# Designing a nanobody against succinate dehydrogenase assembly factor 2

The target is succinate dehydrogenase assembly factor 2 from Thermomonas sp., and the binder is a 126-residue nanobody.

Target sequence: MNEEQIELNKLRWRCRRGMLELDVLLARWLERRWRQSPMPQRAVFLRLLDCEDDRLWRWLSGLDRPDDPEFVALVDEIRNLPVRA

Starting nanobody: QVQLVESGGGLVQAGDSLRLSCAASGRSSSFNVDGWFRQALGKEREFVAVILARLGVTYYTDSVKGRFTISRDNAKNTVYLQMNSLKPEDTAVYYCARGEAGRIRRDFLPSQFDYWGQGTQVTVSS

Co-folded model of the target and the binder:
Amino acid sequence: MNEEQIELNKLRWRCRRGMLELDVLLARWLERRWRQSPMPQRAVFLRLLDCEDDRLWRWLSGLDRPDDPEFVALVDEIRNLPVRA
Amino acid sequence: QVQLVESGGGLVQAGDSLRLSCAASGRSSSFNVDGWFRQALGKEREFVAVILARLGVTYYTDSVKGRFTISRDNAKNTVYLQMNSLKPEDTAVYYCARGEAGRIRRDFLPSQFDYWGQGTQVTVSS
């Protein structure tokens, strides 16, 4: 197992927060976008995962908005990922 | 305030199919979580199938996987349960339920769902 696969497995565990829809939203972005993402965006995602679940849910559900423009951009991307047919 | 009304129950023979419908009226949100539960005589109400309204992701209890399909028609605000290859063990009152995504956990306990229909009886004879 290479280092990239080990890192992805650890990130998969960090995406499991215990609230179903939040878990799905975070995992979808990780699986679909992480490998293609440049280092700066990967760093923003890691910082996002360090946020509290309540704040993440308020942002991802649209009840609140982050102050950080990098979080605004990433949250919008996560919310707008296409649903697979 | 949301009202849920189930229909489509009935008496069928083992191996038959049935399709349950749950028509919702009132407020709706892309963050609804819709589900089907069932309660057999003398047993507790149990989770059957759940669908996340926005994401379209589905979950099933093990005993119905491959036989039952939950789906949603957003235009009609209606949730369906297609039940194929029915078994006598599927006999129960089936309930439609709706909750908010922020309150739903993977174990799908009934207490997580805020709105319930009246139930529709499904009876599968051998």
């Amino acid at each position: 197992m290479n280092e990239e696969q080990i890192e992805l497995n650890k990130l998969r565990w960090r995406c499991r927060r215990g609230m179903l829809e939040l878990d799905v939203l975070l995992a979808r972005w990780l699986e679909r976008r992480w490998r293609q993402s440049p280092m700066p965006q990967r760093a923003v995602f890691l910082r996002l995962l360090d946020c509290e679940d309540d704040r993440l849910w308020r942002w991802l559900s649209g009840l609140d908005r982050p102050d950080d423009p990098e979080f605004v951009a990433l949250v919008d991307e996560i919310r707008n990922l296409p649903v697979r047919a | 305030q949301v009202q849920l009304v189930e229909s489509g129950g009935g008496l069928v023979q083992a191996g038959d199919s049935l399709r349950l419908s749950c028509a919702a009226s009132g407020r709706s949100s892309s963050f609804n979580v819709d589900g089907w539960f069932r309660q057999a005589l003398g047993k507790e109400r149990e989770f059957v199938a759940v669908i996340l309204a926005r994401l379209g992701v589905t979950y099933y209890t093990d005993s119905v996987k491959g036989r039952f399909t939950i789906s949603r028609d957003n235009a009609k605000n209606t949730v369906y349960l297609q039940m194929n290859s029915l078994k006598p063990e599927d006999t129960a009152v089936y309930y439609c339920a709706r909750g908010e995504a922020g309150r739903i956990r993977r174990d799908f306990l009934p207490s997580q769902f805020d709105y319930w229909g009246q139930g529709t009886q499904v009876t599968v004879s051998s």

The target's site is mostly helical. It combines hydrophobic residues (L20, V24, L25, W57, L60) with charged ones (E21, D23, R28, R79), next to a loop carrying G18 and M19.

Numbering is sequential along each chain and follows no antibody scheme. In each round, a script mutates the running best, which begins as the starting nanobody. All structures and binding outcomes here are computed, and only experiments could confirm them.

## Round 1: L55M/Y59W

In the binder's CDR2 loop, L55 packs against target E21, V24 and L25, while Y59 rests on target L20. Do a longer chain and a larger ring help?

Result: Predicted affinity decreases, so the starting design stays. M55 trades target E21 for R28, and W59 adds V24. The contacts offer no clear explanation for the loss.

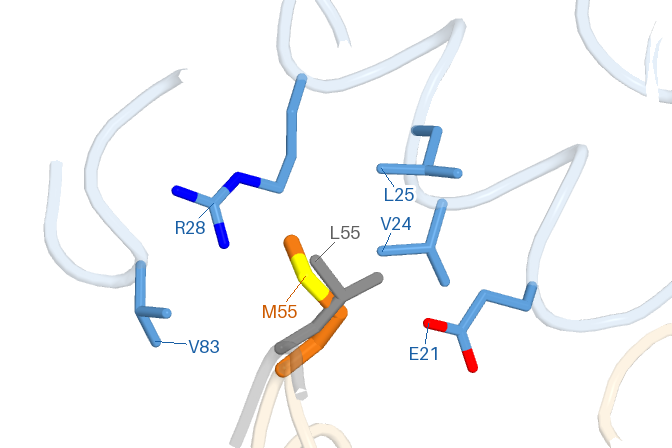
L55M near target E21, V24, L25 and R28, with the old side chain gray, the new one orange and target residues blue. Only one of the repeated predictions is pictured each time, with dashes for its possible hydrogen bonds; the text goes by what most predictions agree on, which may be fewer bonds.

## Round 2: F31S/I104R

Binder F31, in CDR1, lies against target W57 and S61. I104, in CDR3, forms a backbone-to-backbone hydrogen bond with target L20. Can both positions turn polar?

Result: Predicted affinity falls sharply, and the pair is dropped. No reliable bound structure emerges. Losing the ring or placing a charge beside the hydrophobic L20 could each be responsible.

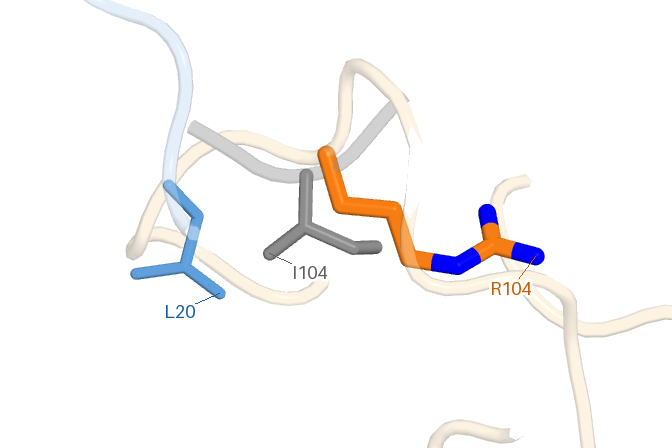
I104R beside target L20.

## Round 3: A53Y/L55V

Binder A53, in CDR2, has no stable contact with the target, while L55 touches target E21, V24 and L25. What happens when one grows and the other shrinks?

Result: Predicted affinity increases, making this the running best. Y53 makes no steady contact either. V55 keeps all three partners and adds a backbone hydrogen bond to target R28. Binder R54 swaps its hydrogen bond to the target R79 backbone for a salt bridge with E21, and binder V57 meets target V24. The loop may sit better, though neither mutation can be credited alone.

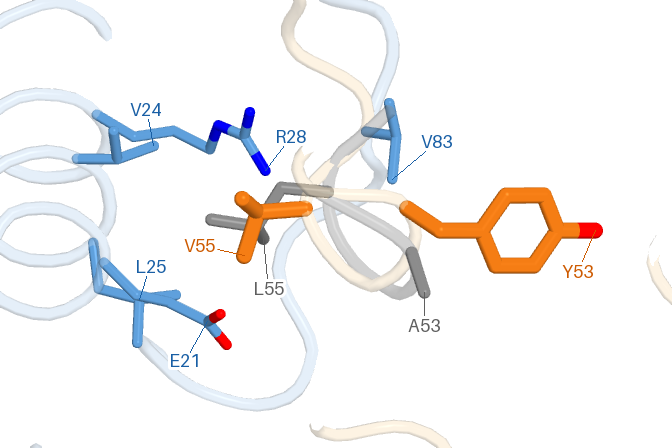
L55V and A53Y with target E21, V24, L25 and R28.

## Round 4: L52T/G102I

Binder L52, in CDR2, packs against target L20 and E21. G102, in CDR3, only grazes target M19 and W57. Is a branched side chain useful at each?

Result: A large decrease in predicted affinity rules this pair out, and no dependable pose is found. Threonine may cover L20 poorly, or isoleucine may not fit where glycine sat.

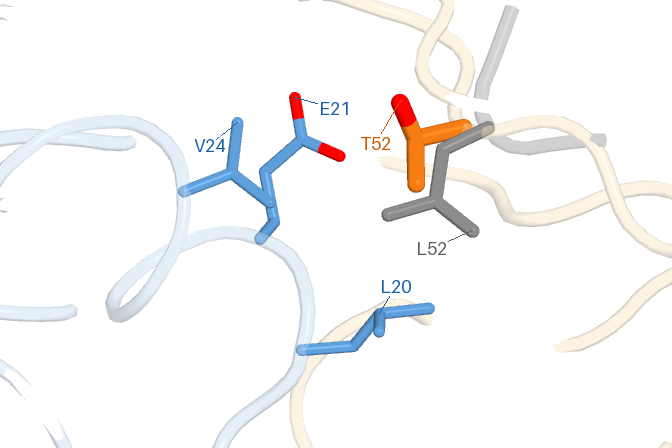
L52T near target L20, E21 and V24.

## Round 5: F31V/F108T

Binder F31 contacts target W57 and S61, and F108, in CDR3, contacts target L20. Can smaller residues stand in for these rings?

Result: Predicted affinity decreases, and both phenylalanines stay. Neither replacement holds a steady contact, probably for lack of reach. The bonds from binder R54 to target E21 and from V55 to target R28 also disappear.

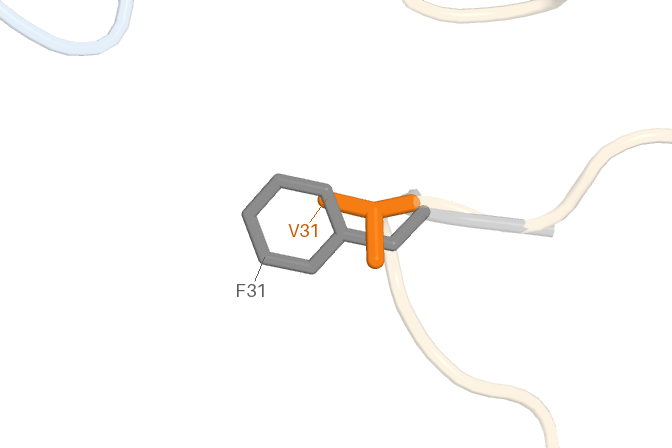
F31V, with the old binder laid onto the new pose and no target residue close enough to draw.

## Round 6: I104P/R106S

Binder I104 pairs its backbone with that of target L20. R106, also in CDR3, touches L20 but sits near the like-charged target R16. How do proline and serine fare here?

Result: Predicted affinity drops steeply, leaving the running best unchanged. The complex cannot be modelled with confidence. Proline lacks a backbone NH and restricts the chain, so it may break the L20 pairing, although serine could contribute too.

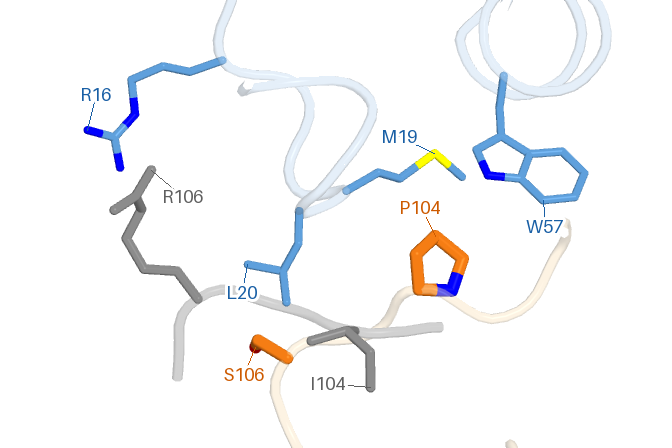
I104P and R106S with target R16, M19, L20 and W57.

## Round 7: V55R/Y59L

Binder V55 packs on target E21, V24 and L25 and hydrogen-bonds to R28, while Y59 touches target L20. Do arginine and leucine suit these places?

Result: The variant is discarded after a large decrease in predicted affinity, with no credible pose. Arginine might have paired with E21, but it also brings positive charge toward target R28 and R79, a plausible cost.

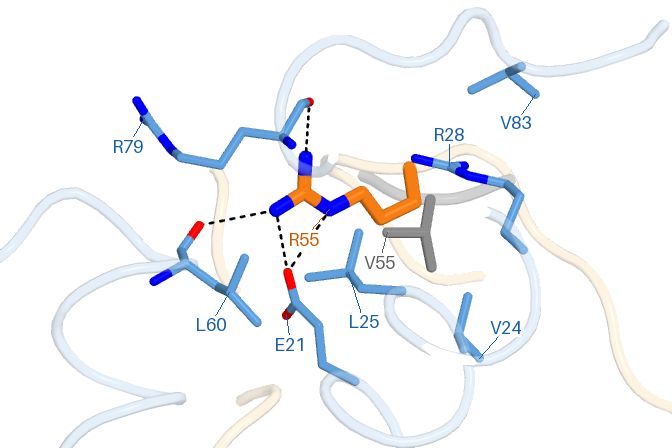
V55R among target E21, V24, L25, R28 and R79.

## Round 8: R54V/V57L

In CDR2, binder R54 forms a salt bridge with target E21, and V57 touches target V24. What does a more hydrophobic loop do?

Result: Predicted affinity decreases greatly, so neither mutation is kept. V54 packs on target E21, W57 and S61, and L57 moves to V83. Binder residues 53 to 55 make backbone hydrogen bonds to E21, but V55 loses V24 and R28. The new contacts apparently cannot make up for the old arrangement.

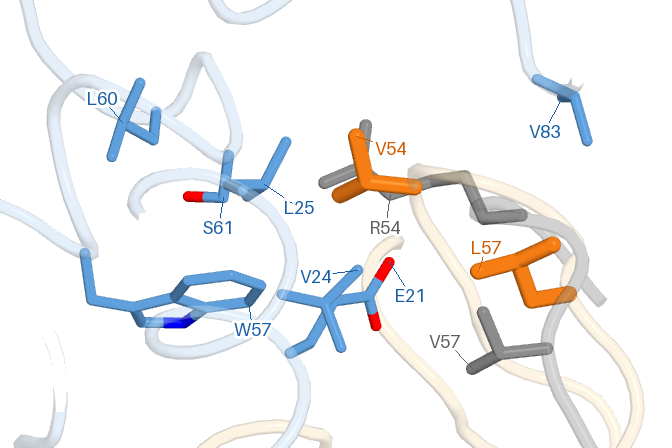
R54V and V57L with target E21, V24, W57, S61 and V83.

## Round 9: V55W/Y59V

Binder V55 sits against target E21, V24 and L25, bonded to R28, and Y59 lies on target L20. What if the aromatic bulk moves from 59 to 55?

Result: Predicted affinity increases, and this becomes the running best. W55 keeps the R28 bond and packs on target L25 and R79, while V59 has no steady contact. Binder G102 gains a backbone hydrogen bond to target E21 as R54 loses its salt bridge, and I104 now packs on L20. Tryptophan's broad ring may suit the leucine and the long arginine side chain, though its effect is not isolated.

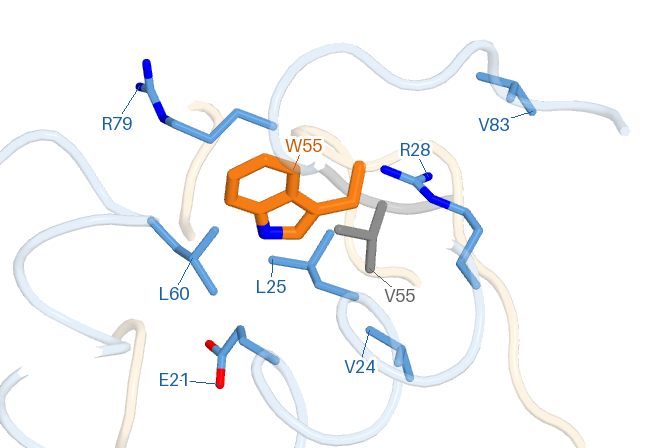
V55W among target E21, V24, L25, R28 and R79.

## Round 10: R54E/G102H

Binder R54 lies near the like-charged target R79, and G102 hydrogen-bonds through its backbone to target E21. Do a charge reversal and an added ring pay off?

Result: Predicted affinity is far lower, no trustworthy pose emerges, and the pair is rejected. Glutamate could attract R79 yet repel E21, while histidine may crowd the backbone bond.

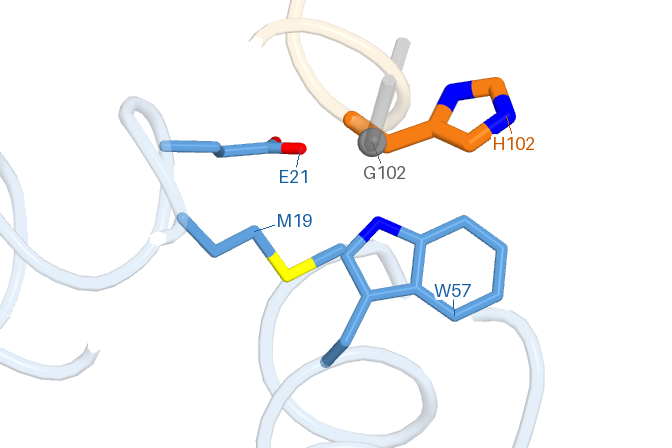
G102H near target M19, E21 and W57.

## Round 11: F31Y/W55A

Binder F31 now touches target S61 alone, while W55 packs on target L25 and R79 and bonds to R28. What follows from adding a hydroxyl and removing a ring?

Result: A large decrease in predicted affinity leaves the running best in place. Y31 reaches target W57 and L63 and hydrogen-bonds to the S61 backbone. A55 keeps L25 and the R28 bond but loses R79. The G102 bond to target E21 and the I104 packing on L20 vanish too, suggesting that a change at 55 may be felt in CDR3.

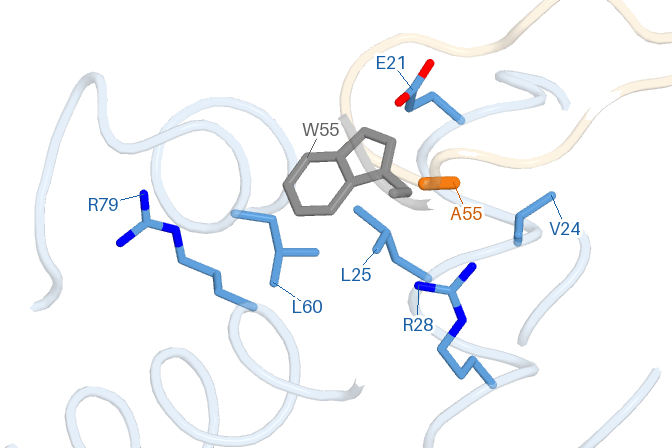
W55A with target E21, V24, L25, R28 and R79.

## Round 12: F31P/R105W

Binder F31 rests on target S61, and R105, in CDR3, just brushes target G18 and L20. Are proline and tryptophan a better match?

Result: Predicted affinity decreases sharply, and the pair is set aside. W105 packs on target G18 and M19, but P31 makes no steady contact. Proline may distort CDR1, though the contacts do not explain so large a loss.

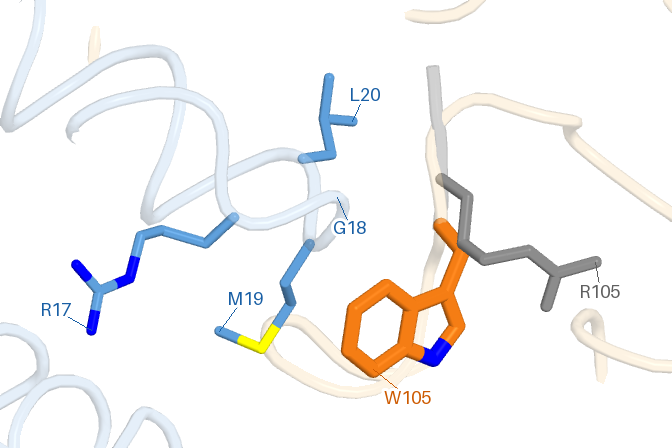
W105 of the R105W mutation beside target R17, G18, M19 and L20.

## Round 13: G102F/L109P

Binder G102 holds its backbone bond to target E21, while L109, in CDR3, has no lasting target contact. Can the loop take more bulk and more rigidity?

Result: Predicted affinity falls a long way, with no reliable pose, so neither mutation stays. Isoleucine, histidine and phenylalanine at 102 have all accompanied this outcome. The position probably has little room, although each came with a second mutation.

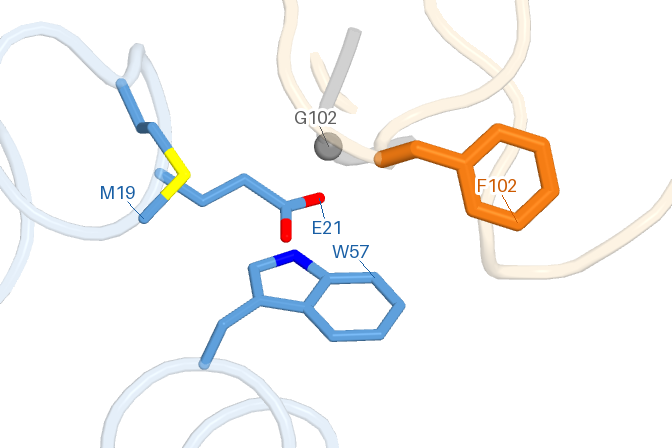
G102F near target M19, E21 and W57.

## Round 14: W55R/A101L

Binder W55 lies on target L25 and R79 and bonds to R28. A101, in CDR3, touches target W57. How do arginine and leucine compare?

Result: This pair is dropped for a large decrease in predicted affinity, and its binding pose is unresolved. As in round 7, arginine at 55 may be repelled by the target's arginines. Leucine could also crowd target W57.

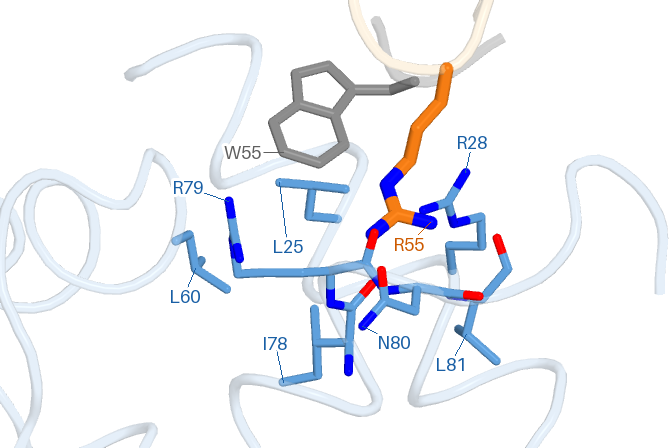
W55R, with the variant laid onto the earlier design's pose, near target L25, R28, L60 and R79.

## Round 15: F31L/R105Q

Binder F31 contacts target S61, while R105 skims target G18 and L20. Do the ring and the charge matter?

Result: Predicted affinity is essentially unchanged, and the running best stays. L31 and Q105 touch the same partners lightly, and binder R106 loses a salt bridge with target D23. Neither the ring nor the charge seems essential in this design.

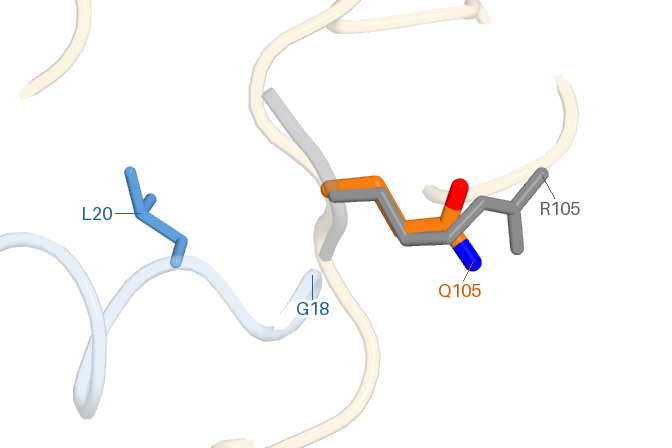
R105Q beside target G18 and L20.

## Round 16: R103K/R106P

In CDR3, binder R103 has no steady target contact. R106 packs on target R16 and D23, attracted by the aspartate but sharing the arginine's charge. What do lysine and proline change?

Result: Predicted affinity increases, giving a new running best. K103 still makes no steady contact, while P106 nestles against target G18, M19, L20 and D23. Proline may help by packing closely, stiffening the loop and removing repulsion, though lysine's share is unknown.

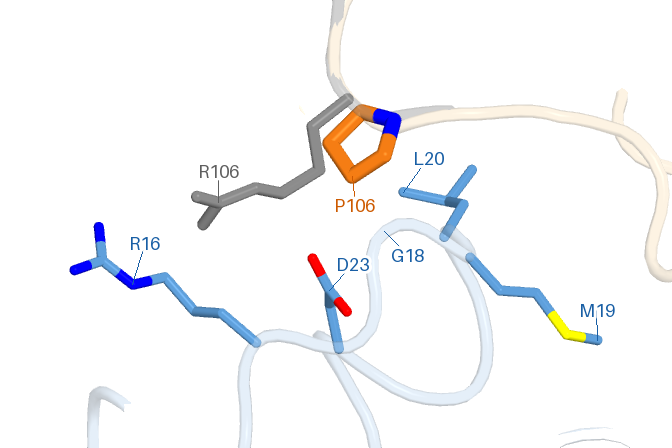
R106P with target R16, G18, M19, L20 and D23.

## Round 17: L52F/I104L

Binder L52 packs on target L20 and E21, and I104 both packs on L20 and pairs with its backbone. Are other hydrophobic residues interchangeable with them?

Result: Predicted affinity decreases greatly, no convincing pose is found, and the pair is discarded. Both mutations stay nonpolar, so the fit around L20 probably depends on shape.

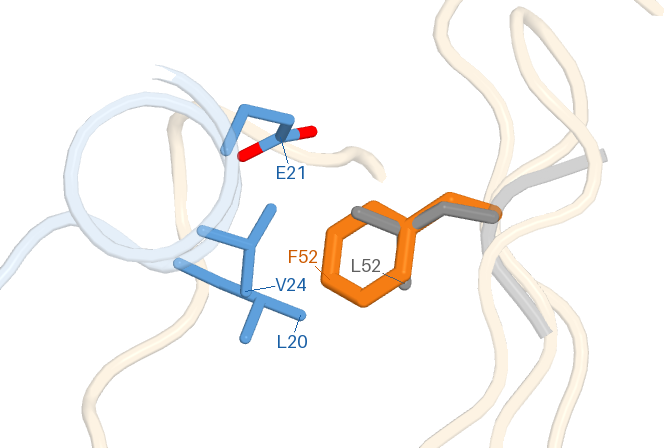
L52F, with the variant laid onto the earlier design's pose, near target L20, E21 and V24.

## What this target wants from a binder

The best design overall comes from round 16 and differs from the start by A53Y/L55W/Y59V/R103K/R106P. Its predicted affinity is far higher, and its interface is modelled with confidence.

Final nanobody: QVQLVESGGGLVQAGDSLRLSCAASGRSSSFNVDGWFRQALGKEREFVAVILYRWGVTVYTDSVKGRFTISRDNAKNTVYLQMNSLKPEDTAVYYCARGEAGKIRPDFLPSQFDYWGQGTQVTVSS

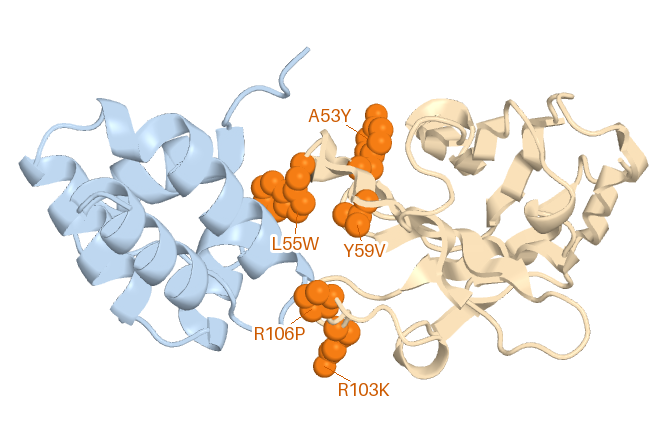
The whole final complex, with the target pale blue, the binder pale orange and side chains that differ from the start as orange spheres.

The predictions favor a close, nonpolar fit around target L20, supplied by binder L52, I104, P106 and F108. They also favor backbone hydrogen bonds from binder I104 to target L20, G102 to E21 and W55 to R28. At binder position 55, tryptophan fares best, covering target L25, L60 and R79. Binder V57 on target V24, A101 on W57 and F31 on S61 complete the interface. Leucine appears tolerable at 31, as does glutamine at 105.

The predictions argue against bulky residues at binder position 102, arginine or alanine at 55, and the replacements tried for L52, R54 and I104. Because mutations came in pairs, these preferences are inferences. Extra contacts alone do not reliably raise predicted affinity, and the favored designs keep the backbone bonds and the packing around target L20 together.